# Nanobody replacements at the surface of a winged helix-turn-helix protein

The target was a winged helix-turn-helix domain-containing protein, possibly a single domain of it, from an unclassified Polynucleobacter. Its site was largely helical, with hydrophobic side chains bordered by polar and charged ones.

Target sequence: MMQYLSVFEALGNQTRLNAFNFIYRSGQNGARPKDIIEQYGLDSGTLDFHLKKLMAVNLITLRKGGTKGRYFPNQDLPKGLNQLFAEELLPH

Starting nanobody (VHH): QVQLQQSGGGLVQAGGSLRLSCAASGRTSSIVLMGWFRQAPGKEREFVGGIWWADGRTTYADSVRGRFTISRDDAKATVYLQMNSLKPEDTAVYYCATLEYDRRGGTLSLDVIWGQGTQVTVSS

Co-folded model of the target and the binder:
């Protein structure tokens, strides 16, 4: 089971939140680090630090397709959030 | 949307106590999780603790465990941070926060809604 308060802690940094949302908007296509860097004006070392923190709490995964890696949403996150956000209380 | 209004805070001597409040307004029925963060001068904002709205479960950062307590008043949509045995190291701006969840267009998007911050100063 995902530890939701650890997730809250991880998302409490604006740079990590921005990266999280960018990756989740990318969905099945995944997100390349260079696109996130360009969007938010980050250096690669800073972004790498934050992406590792997001992976440590299981919010994102890294897949290496061919020569370049892409970061993807965790497929199970919506299920965990549904348990927290009682489905009848969330707008859909 | 949810808005968070903080109150409490101030100057207190080491060993003393303070209680911070964070009142939510707007779409408060969507609150699932509320938490407290703090930011000392020149440092990154750090997590202090959080509370599940539905069942009242809490968690705390190691640095405050046993000294700080989070509680809630569901009827007032308000979360509290009771700070006891305060130390000079607890001096910071304290922020309450909640998660806002959006599935617009079938894509999950999270945002953190922040209170305005309140200064806590602990003198030796």

All structures and effects on binding described here came from computational prediction, not from experiment. Numbering is sequential along each chain rather than by an antibody scheme, and residues belong to the binder unless assigned to the target.

The starting design, which engaged the target through all three complementarity-determining regions (CDRs) and framework Phe37, Phe47 and Trp114, served as the initial lead. Each step modified the current lead, and replacements were carried forward only where stated.

## 1. Position 99

CDR3 leucine 99, which rested on target Phe8, was changed to glycine. This binder was a weaker predicted hit than the current lead. It could not be placed confidently, perhaps because glycine left the aromatic ring uncovered and loosened the loop.

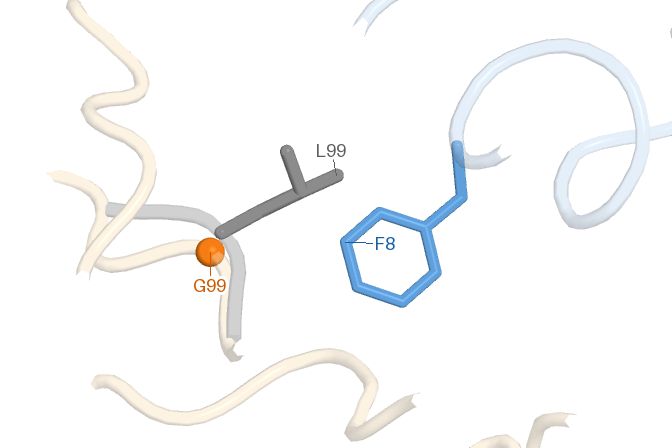
Leucine 99 to glycine beside target Phe8, with the old residue gray, the new one orange and the target blue. Here and below, any dashes link polar atoms that lie close in one sampled model; the discussion ignores those that don't recur across predictions.

## 2. Positions 35, 50 and 107

Glycine 35 to leucine (CDR1) and glycine 50 to lysine (CDR2) accompanied threonine 107 to glutamine (CDR3). The glycines had grazed target Phe8 and Leu5, respectively, and Thr107 had met target Arg25. The mutant was expected to bind less avidly than the current lead. No reliable pose emerged; large side chains may not have fitted where the glycines sat.

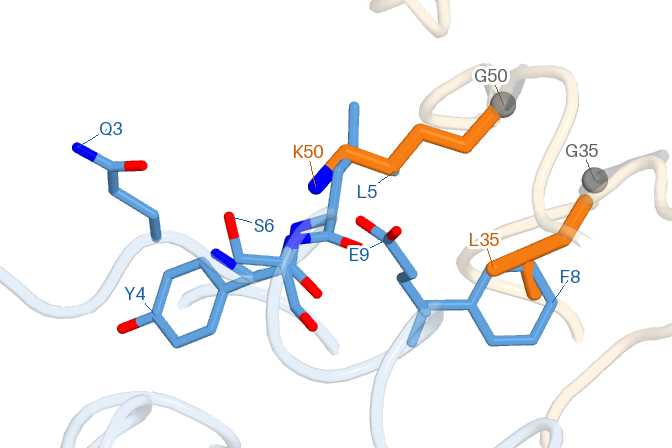
Glycine 50 to lysine and glycine 35 to leucine near target Leu5, Phe8 and Glu9.

## 3. Positions 33, 99 and 103

This step changed CDR1 leucine 33 to tryptophan, leucine 99 to phenylalanine and CDR3 arginine 103 to serine. Both leucines had contacted target Phe8, while Arg103 lacked a steady partner. Modelled binding moved downward relative to the current lead. The pose was uncertain, possibly because the added rings crowded target Phe8.

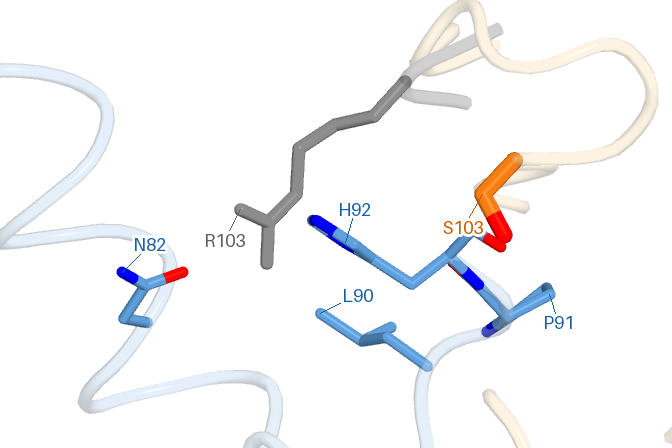
Arginine 103 to serine near target Asn82, Leu90 and His92.

## 4. Position 109

CDR3 serine 109, which brushed target Asn21, was changed to alanine. This binder was predicted to be a hit comparable to the current lead. The pose shifted, but alanine kept the glancing contact, suggesting that the hydroxyl contributed little.

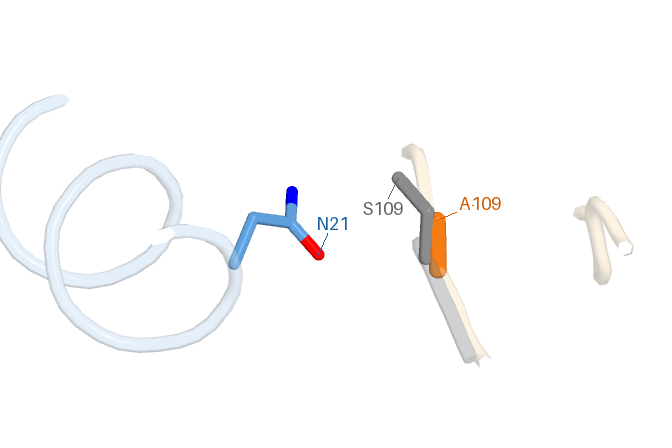
Serine 109 to alanine beside target Asn21.

## 5. Positions 32, 103 and 109

CDR1 valine 32 to isoleucine was combined with arginine 103 to tyrosine and serine 109 to isoleucine. Only Val32 had made a substantial contact, with target Leu84. The mutant was expected to bind about as well as the current lead. Ile109 reached target Arg25, whereas Ile32 and Tyr103 had no steady partner, so gain and loss may have cancelled.

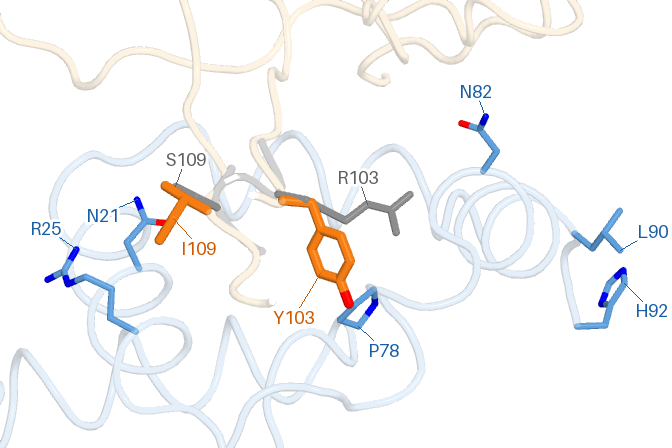
Arginine 103 to tyrosine and serine 109 to isoleucine near target Asn21, Arg25 and Leu90.

## 6. Positions 97, 99 and 110

The CDR3 replacements were alanine 97 to serine, leucine 99 to phenylalanine and leucine 110 to isoleucine. Ala97 had skimmed target Phe8, the partner of Leu99; Leu110 had lain against target Phe20, its backbone hydrogen-bonded to target Asn21. Computed binding fell below that of the current lead. No confident placement resulted, and altered side-chain shapes may have spoiled the hydrophobic fit.

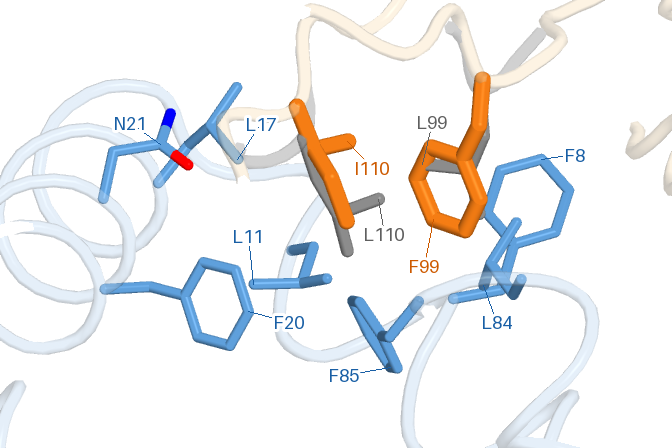
Leucine 110 to isoleucine and leucine 99 to phenylalanine near target Phe8, Phe20 and Asn21.

## 7. Positions 35, 108 and 110

Glycine 35 to glutamate, at the edge of target Phe8, joined CDR3 leucine 108 to tyrosine and leucine 110 to proline. The leucines had contacted target Tyr24 and Phe20, respectively. This binder was a weaker predicted hit than the current lead. Its pose was unresolved; plausible causes included a charge beside target Phe8 and proline distorting the backbone that had bonded to target Asn21.

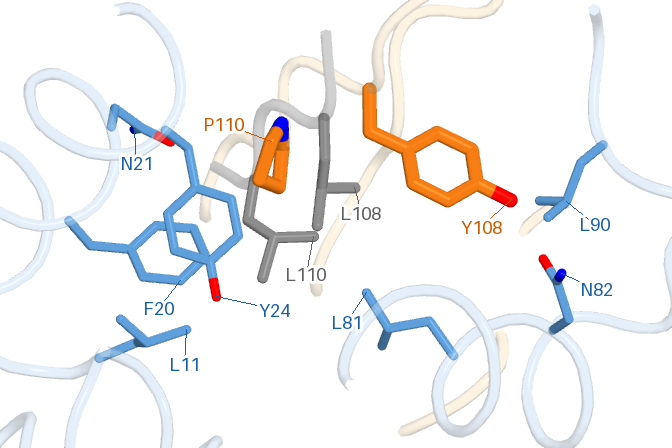
Leucine 108 to tyrosine and leucine 110 to proline near target Phe20, Asn21 and Tyr24.

## 8. Position 110

Leucine 110, the partner of target Phe20 and Asn21, was changed to arginine. The mutant was expected to bind less avidly than the current lead. It lacked a dependable pose, consistent with the cost of bringing a charge into a hydrophobic patch.

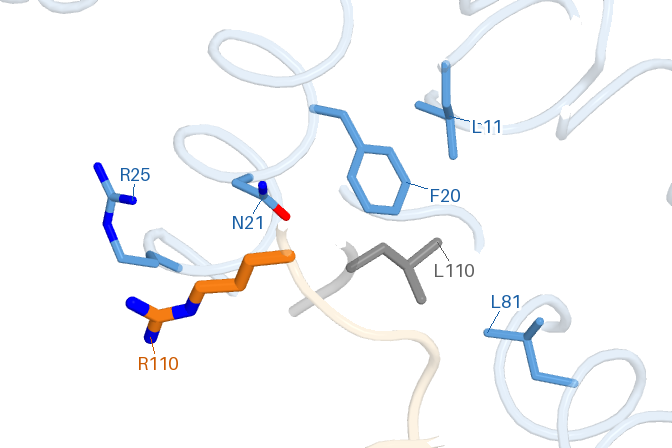
Leucine 110 to arginine near target Leu11, Phe20 and Asn21.

## 9. Positions 27, 98, 101 and 109

CDR1 arginine 27 to lysine accompanied threonine 98 to leucine, tyrosine 101 to leucine and serine 109 to aspartate in CDR3. Tyr101 had engaged target Phe85 and Leu90; the others had made marginal contact at most. Predicted binding moved downward from the current lead. The pose was unreliable, and loss of the tyrosine ring was only one possible cause.

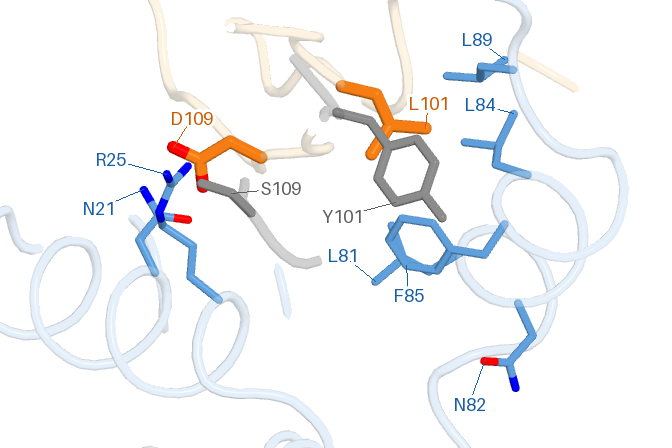
Tyrosine 101 to leucine and serine 109 to aspartate near target Asn21, Leu84 and Phe85.

## 10. Positions 99, 107 and 112

This step changed leucine 99 to valine, threonine 107 to valine and valine 112 to leucine, all in CDR3. Leu99 had contacted target Phe8, Thr107 target Arg25, and Val112 target Leu11 and Leu17. This binder was a stronger predicted hit than the current lead and replaced it.

In a shifted pose, Val99 grazed target Leu11, Val107 stayed on target Arg25, and Leu112 covered target Gly12 and Asn13. Phe47, Trp52 and Arg57 gained contacts with target Phe8, Gly80 and Tyr4, respectively. Redistributing hydrophobic bulk may have seated the binder better, although no replacement could be credited alone.

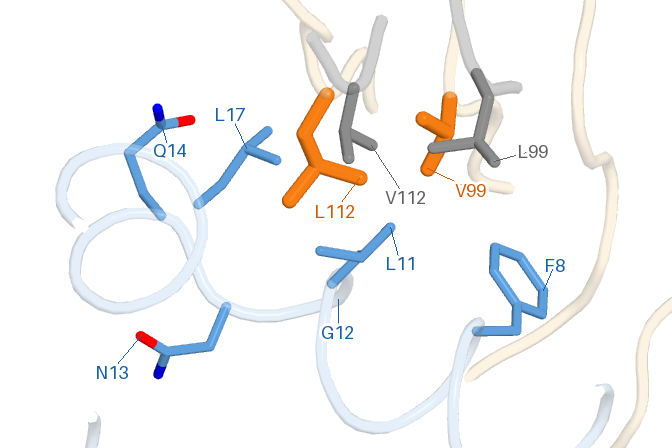
Valine 112 to leucine and leucine 99 to valine near target Phe8, Leu11, Gly12 and Asn13.

## 11. Positions 33, 110 and 111

Leucine 33 to proline was combined with leucine 110 to methionine and CDR3 aspartate 111 to arginine. Leu33 had rested on target Phe8 and Leu110 on target Phe20 and Phe85, while Asp111 had brushed target Leu17. The mutant was expected to bind far less avidly than the current lead. It could not be positioned reliably, perhaps because both aromatic patches were disturbed together.

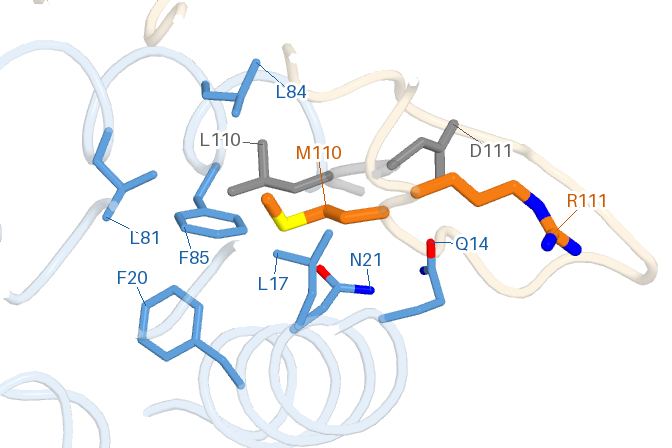
Leucine 110 to methionine and aspartate 111 to arginine near target Leu17, Phe20 and Phe85.

## 12. Positions 33, 34, 57 and 103

The replacements were leucine 33 to tyrosine, CDR1 methionine 34 to glycine, CDR2 arginine 57 to lysine and arginine 103 to tyrosine. Leu33 and, faintly, Met34 had touched target Phe8, and Arg57 target Tyr4. In this lead, Arg103 had formed a salt bridge with target Glu88 and a hydrogen bond to the backbone of target Leu84. Modelled binding declined relative to the current lead.

The pose shifted: Tyr33 and Trp52 met target Phe8, Tyr103 met target Pro78 and Leu90, and Gly34 and Lys57 had no steady partner. Trp52 left target Gly80, and Leu108 left target Leu84 and Glu88. The new packing may not have compensated for these losses and the missing salt bridge.

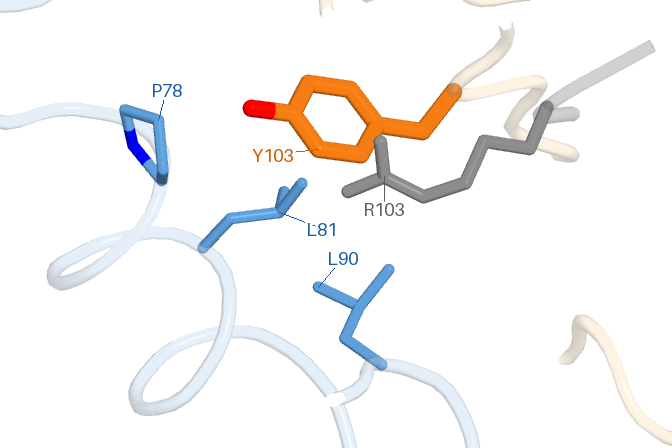
Arginine 103 to tyrosine near target Pro78, Leu81 and Leu90.

## 13. Positions 107, 111 and 112

Valine 107 to isoleucine joined aspartate 111 to lysine and leucine 112 to arginine. Val107 had contacted target Arg25, Asp111 had skimmed target Leu17, and Leu112 had covered target Gly12 and Asn13. This binder was a much weaker predicted hit than the current lead. Its placement was uncertain; adjacent positive charges may have suited this close-packed surface poorly.

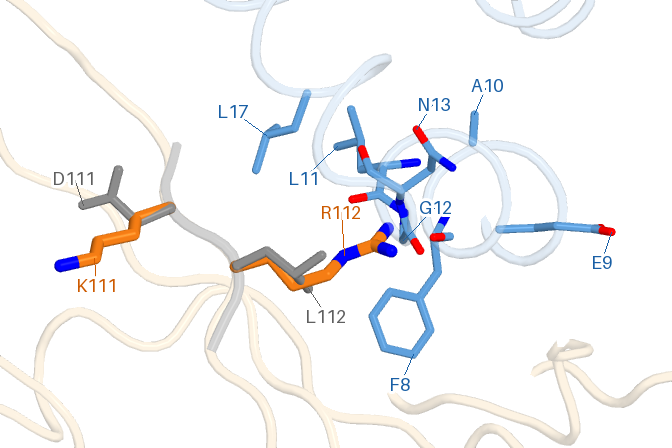
Leucine 112 to arginine and aspartate 111 to lysine near target Gly12, Asn13 and Leu17.

## 14. Position 102

CDR3 aspartate 102, which had no persistent target contact, was changed to glutamine. The mutant was expected to bind far more avidly than the current lead and was carried forward.

Gln102 also lacked a steady partner. Trp52 gained target Val7, while Phe47 lost target Leu5, and Arg57 and Thr59 lost target Tyr4. These contacts did not explain so large a gain; removing the negative charge may have acted indirectly through loop conformation or electrostatics.

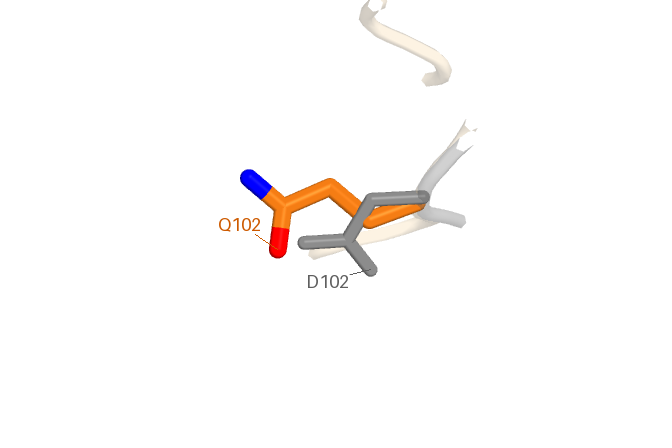
Aspartate 102 to glutamine, with no target residue close enough to be drawn.

## 15. Positions 33, 99, 101 and 112

This step changed leucine 33 to glutamate, valine 99 to leucine, tyrosine 101 to arginine and leucine 112 to threonine. Leu33 and Val99 had contacted target Phe8, Tyr101 target Leu84, and Leu112 target Gly12 and Asn13. Computed binding moved sharply downward from the current lead.

In an altered pose, Glu33, Ala97, Leu99 and Thr112 gathered on target Phe8, Arg101 met target Leu84, and Trp52 lost target Gly80. Charges against hydrophobic side chains probably made poor contacts despite their proximity.

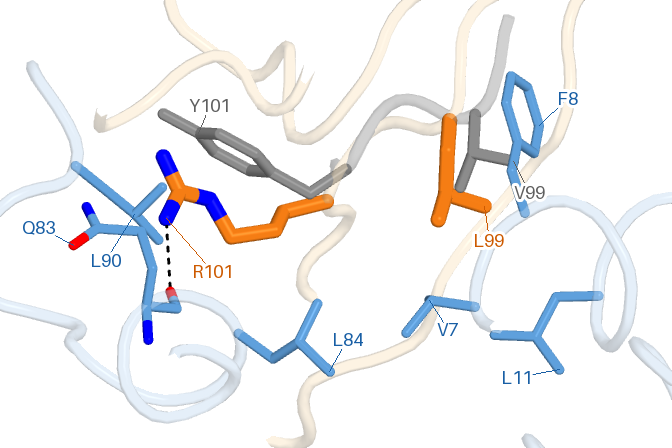
Tyrosine 101 to arginine and valine 99 to leucine near target Phe8 and Leu84.

## 16. Position 110

Leucine 110, by now nestled among target Leu17, Phe20 and Phe85, was changed to threonine. This binder was a far weaker predicted hit than the current lead. No trustworthy pose remained, and threonine was probably too short and polar to fill the patch.

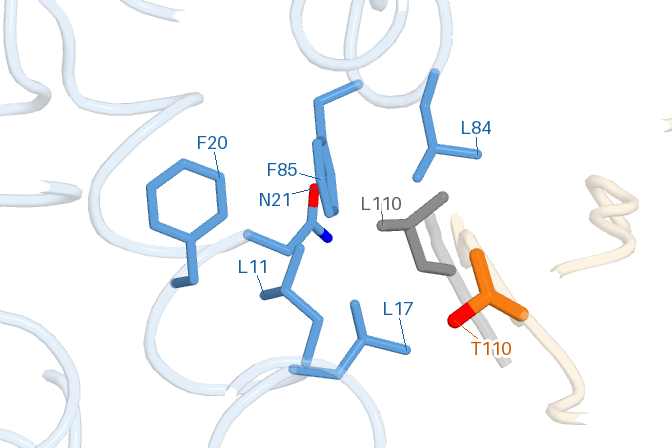
Leucine 110 to threonine near target Leu17, Phe20 and Phe85.

## 17. Positions 52, 57, 59 and 97

In CDR2, tryptophan 52 to arginine, arginine 57 to glutamine and threonine 59 to glycine were made, alongside CDR3 alanine 97 to lysine. Trp52 had lain on target Val7, Gly80 and Leu81, and Arg57 had hydrogen-bonded to the backbone of target Lys79. Thr59 and Ala97 had grazed target Ser6 and Phe8, respectively. The mutant was expected to bind much less avidly than the current lead. Its pose was undetermined, with loss of the broad indole surface one plausible contributor.

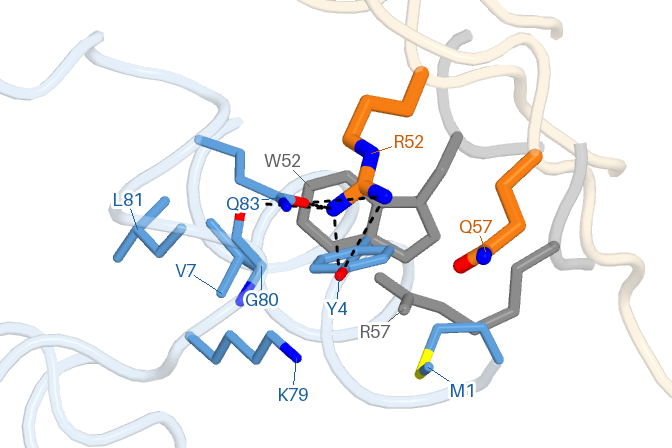
Tryptophan 52 to arginine and arginine 57 to glutamine near target Val7, Lys79, Gly80 and Leu81.

## 18. Positions 57, 101 and 107

Arginine 57 to lysine, tyrosine 101 to tryptophan and valine 107 to threonine altered the partners of target Lys79, Leu84 and Arg25, respectively. Predicted binding dropped steeply relative to the current lead.

The binder shifted, bringing Lys57 onto target Met1 and Trp101 onto target Tyr24, Phe85 and Glu88, while Thr107 retained target Arg25. Trp52 exchanged target Val7 and Leu81 for target Tyr4, Thr59 gained target Leu5, and Phe47 lost target Phe8. The larger ring or the lost hydrogen bond from Arg57 may have unseated CDR2.

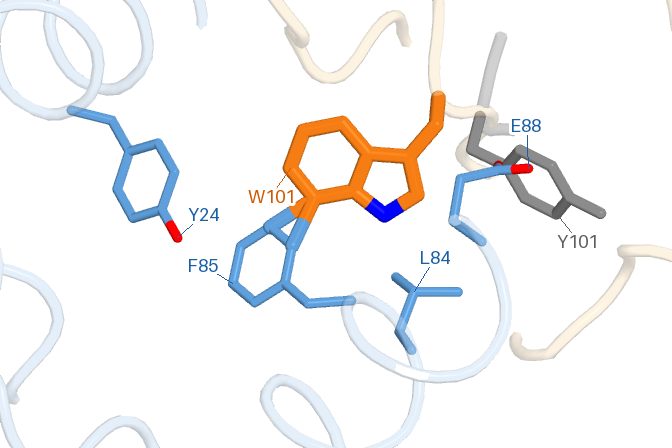
Tyrosine 101 to tryptophan near target Tyr24, Leu84, Phe85 and Glu88.

## 19. Positions 54, 101, 109 and 111

CDR2 alanine 54 to serine accompanied tyrosine 101 to histidine, serine 109 to aspartate and aspartate 111 to asparagine. Ala54 had lacked a steady partner, Tyr101 had rested on target Leu84, and Ser109 and Asp111 had brushed target Asn21 and Leu17, respectively. This binder was a stronger predicted hit than the current lead and succeeded it.

His101 and Asn111 preserved the earlier contacts, Ser54 grazed target Gly80, Asp109 settled against target Asn21, and Ala97 closed onto target Phe8. A snugger polar rim may have helped, but no replacement was isolated, and Asp109 had also appeared in the discarded variant of step 9.

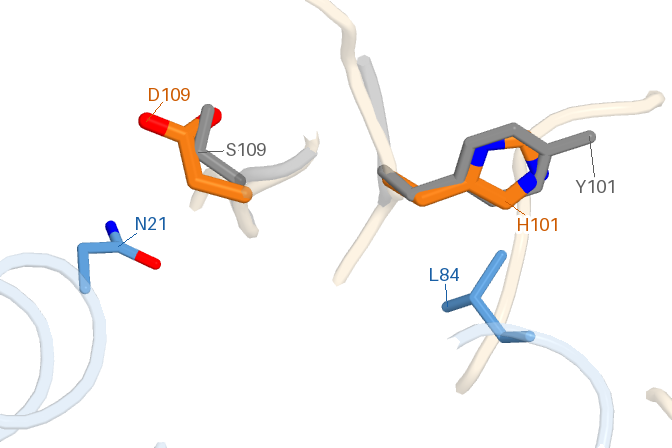
Tyrosine 101 to histidine and serine 109 to aspartate near target Asn21 and Leu84.

## Final design and target preferences

The best design combined the replacements of steps 10, 14 and 19: Ser54, Val99, His101, Gln102, Val107, Asp109, Asn111 and Leu112. It had a confidently modelled interface and was predicted to bind far better than the starting nanobody.

Final sequence: QVQLQQSGGGLVQAGGSLRLSCAASGRTSSIVLMGWFRQAPGKEREFVGGIWWSDGRTTYADSVRGRFTISRDDAKATVYLQMNSLKPEDTAVYYCATVEHQRRGGVLDLNLIWGQGTQVTVSS

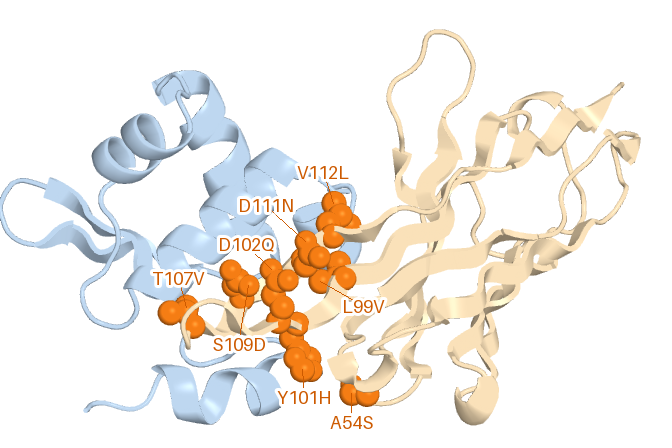
The final complex, with the target pale blue, the binder pale orange and side chains differing from the start as orange spheres.

The predictions favored hydrophobic cover over two patches. Target Phe8 was surrounded by aromatic Phe37 and Phe47 and aliphatic Leu33, Ala97 and Val99. Target Leu17, Phe20 and Phe85 received Leu110, whose backbone bonded to target Asn21; every variant lacking this leucine fared worse, including both single replacements. Trp52 on target Val7, Gly80 and Leu81, Leu108 on target Leu84 and Phe85, and Leu112 on target Gly12 and Asn13 extended the cover.

At the rim, the favored design paired Asp55 and Arg57 with target Lys79 and Arg103 with target Glu88, and kept a modest ring at position 101 against target Leu84. Glutamine in place of aspartate at position 102 gave the only gain attributable to one replacement. The predictions disfavored glycine at position 99 and charged or small polar residues at 110. Less certainly, because these came in combinations, they disfavored bulk at 35 and 50, aromatic rings at 33 and 99, charge at 33, and positive residues at 52, 97, 101, 111 and 112.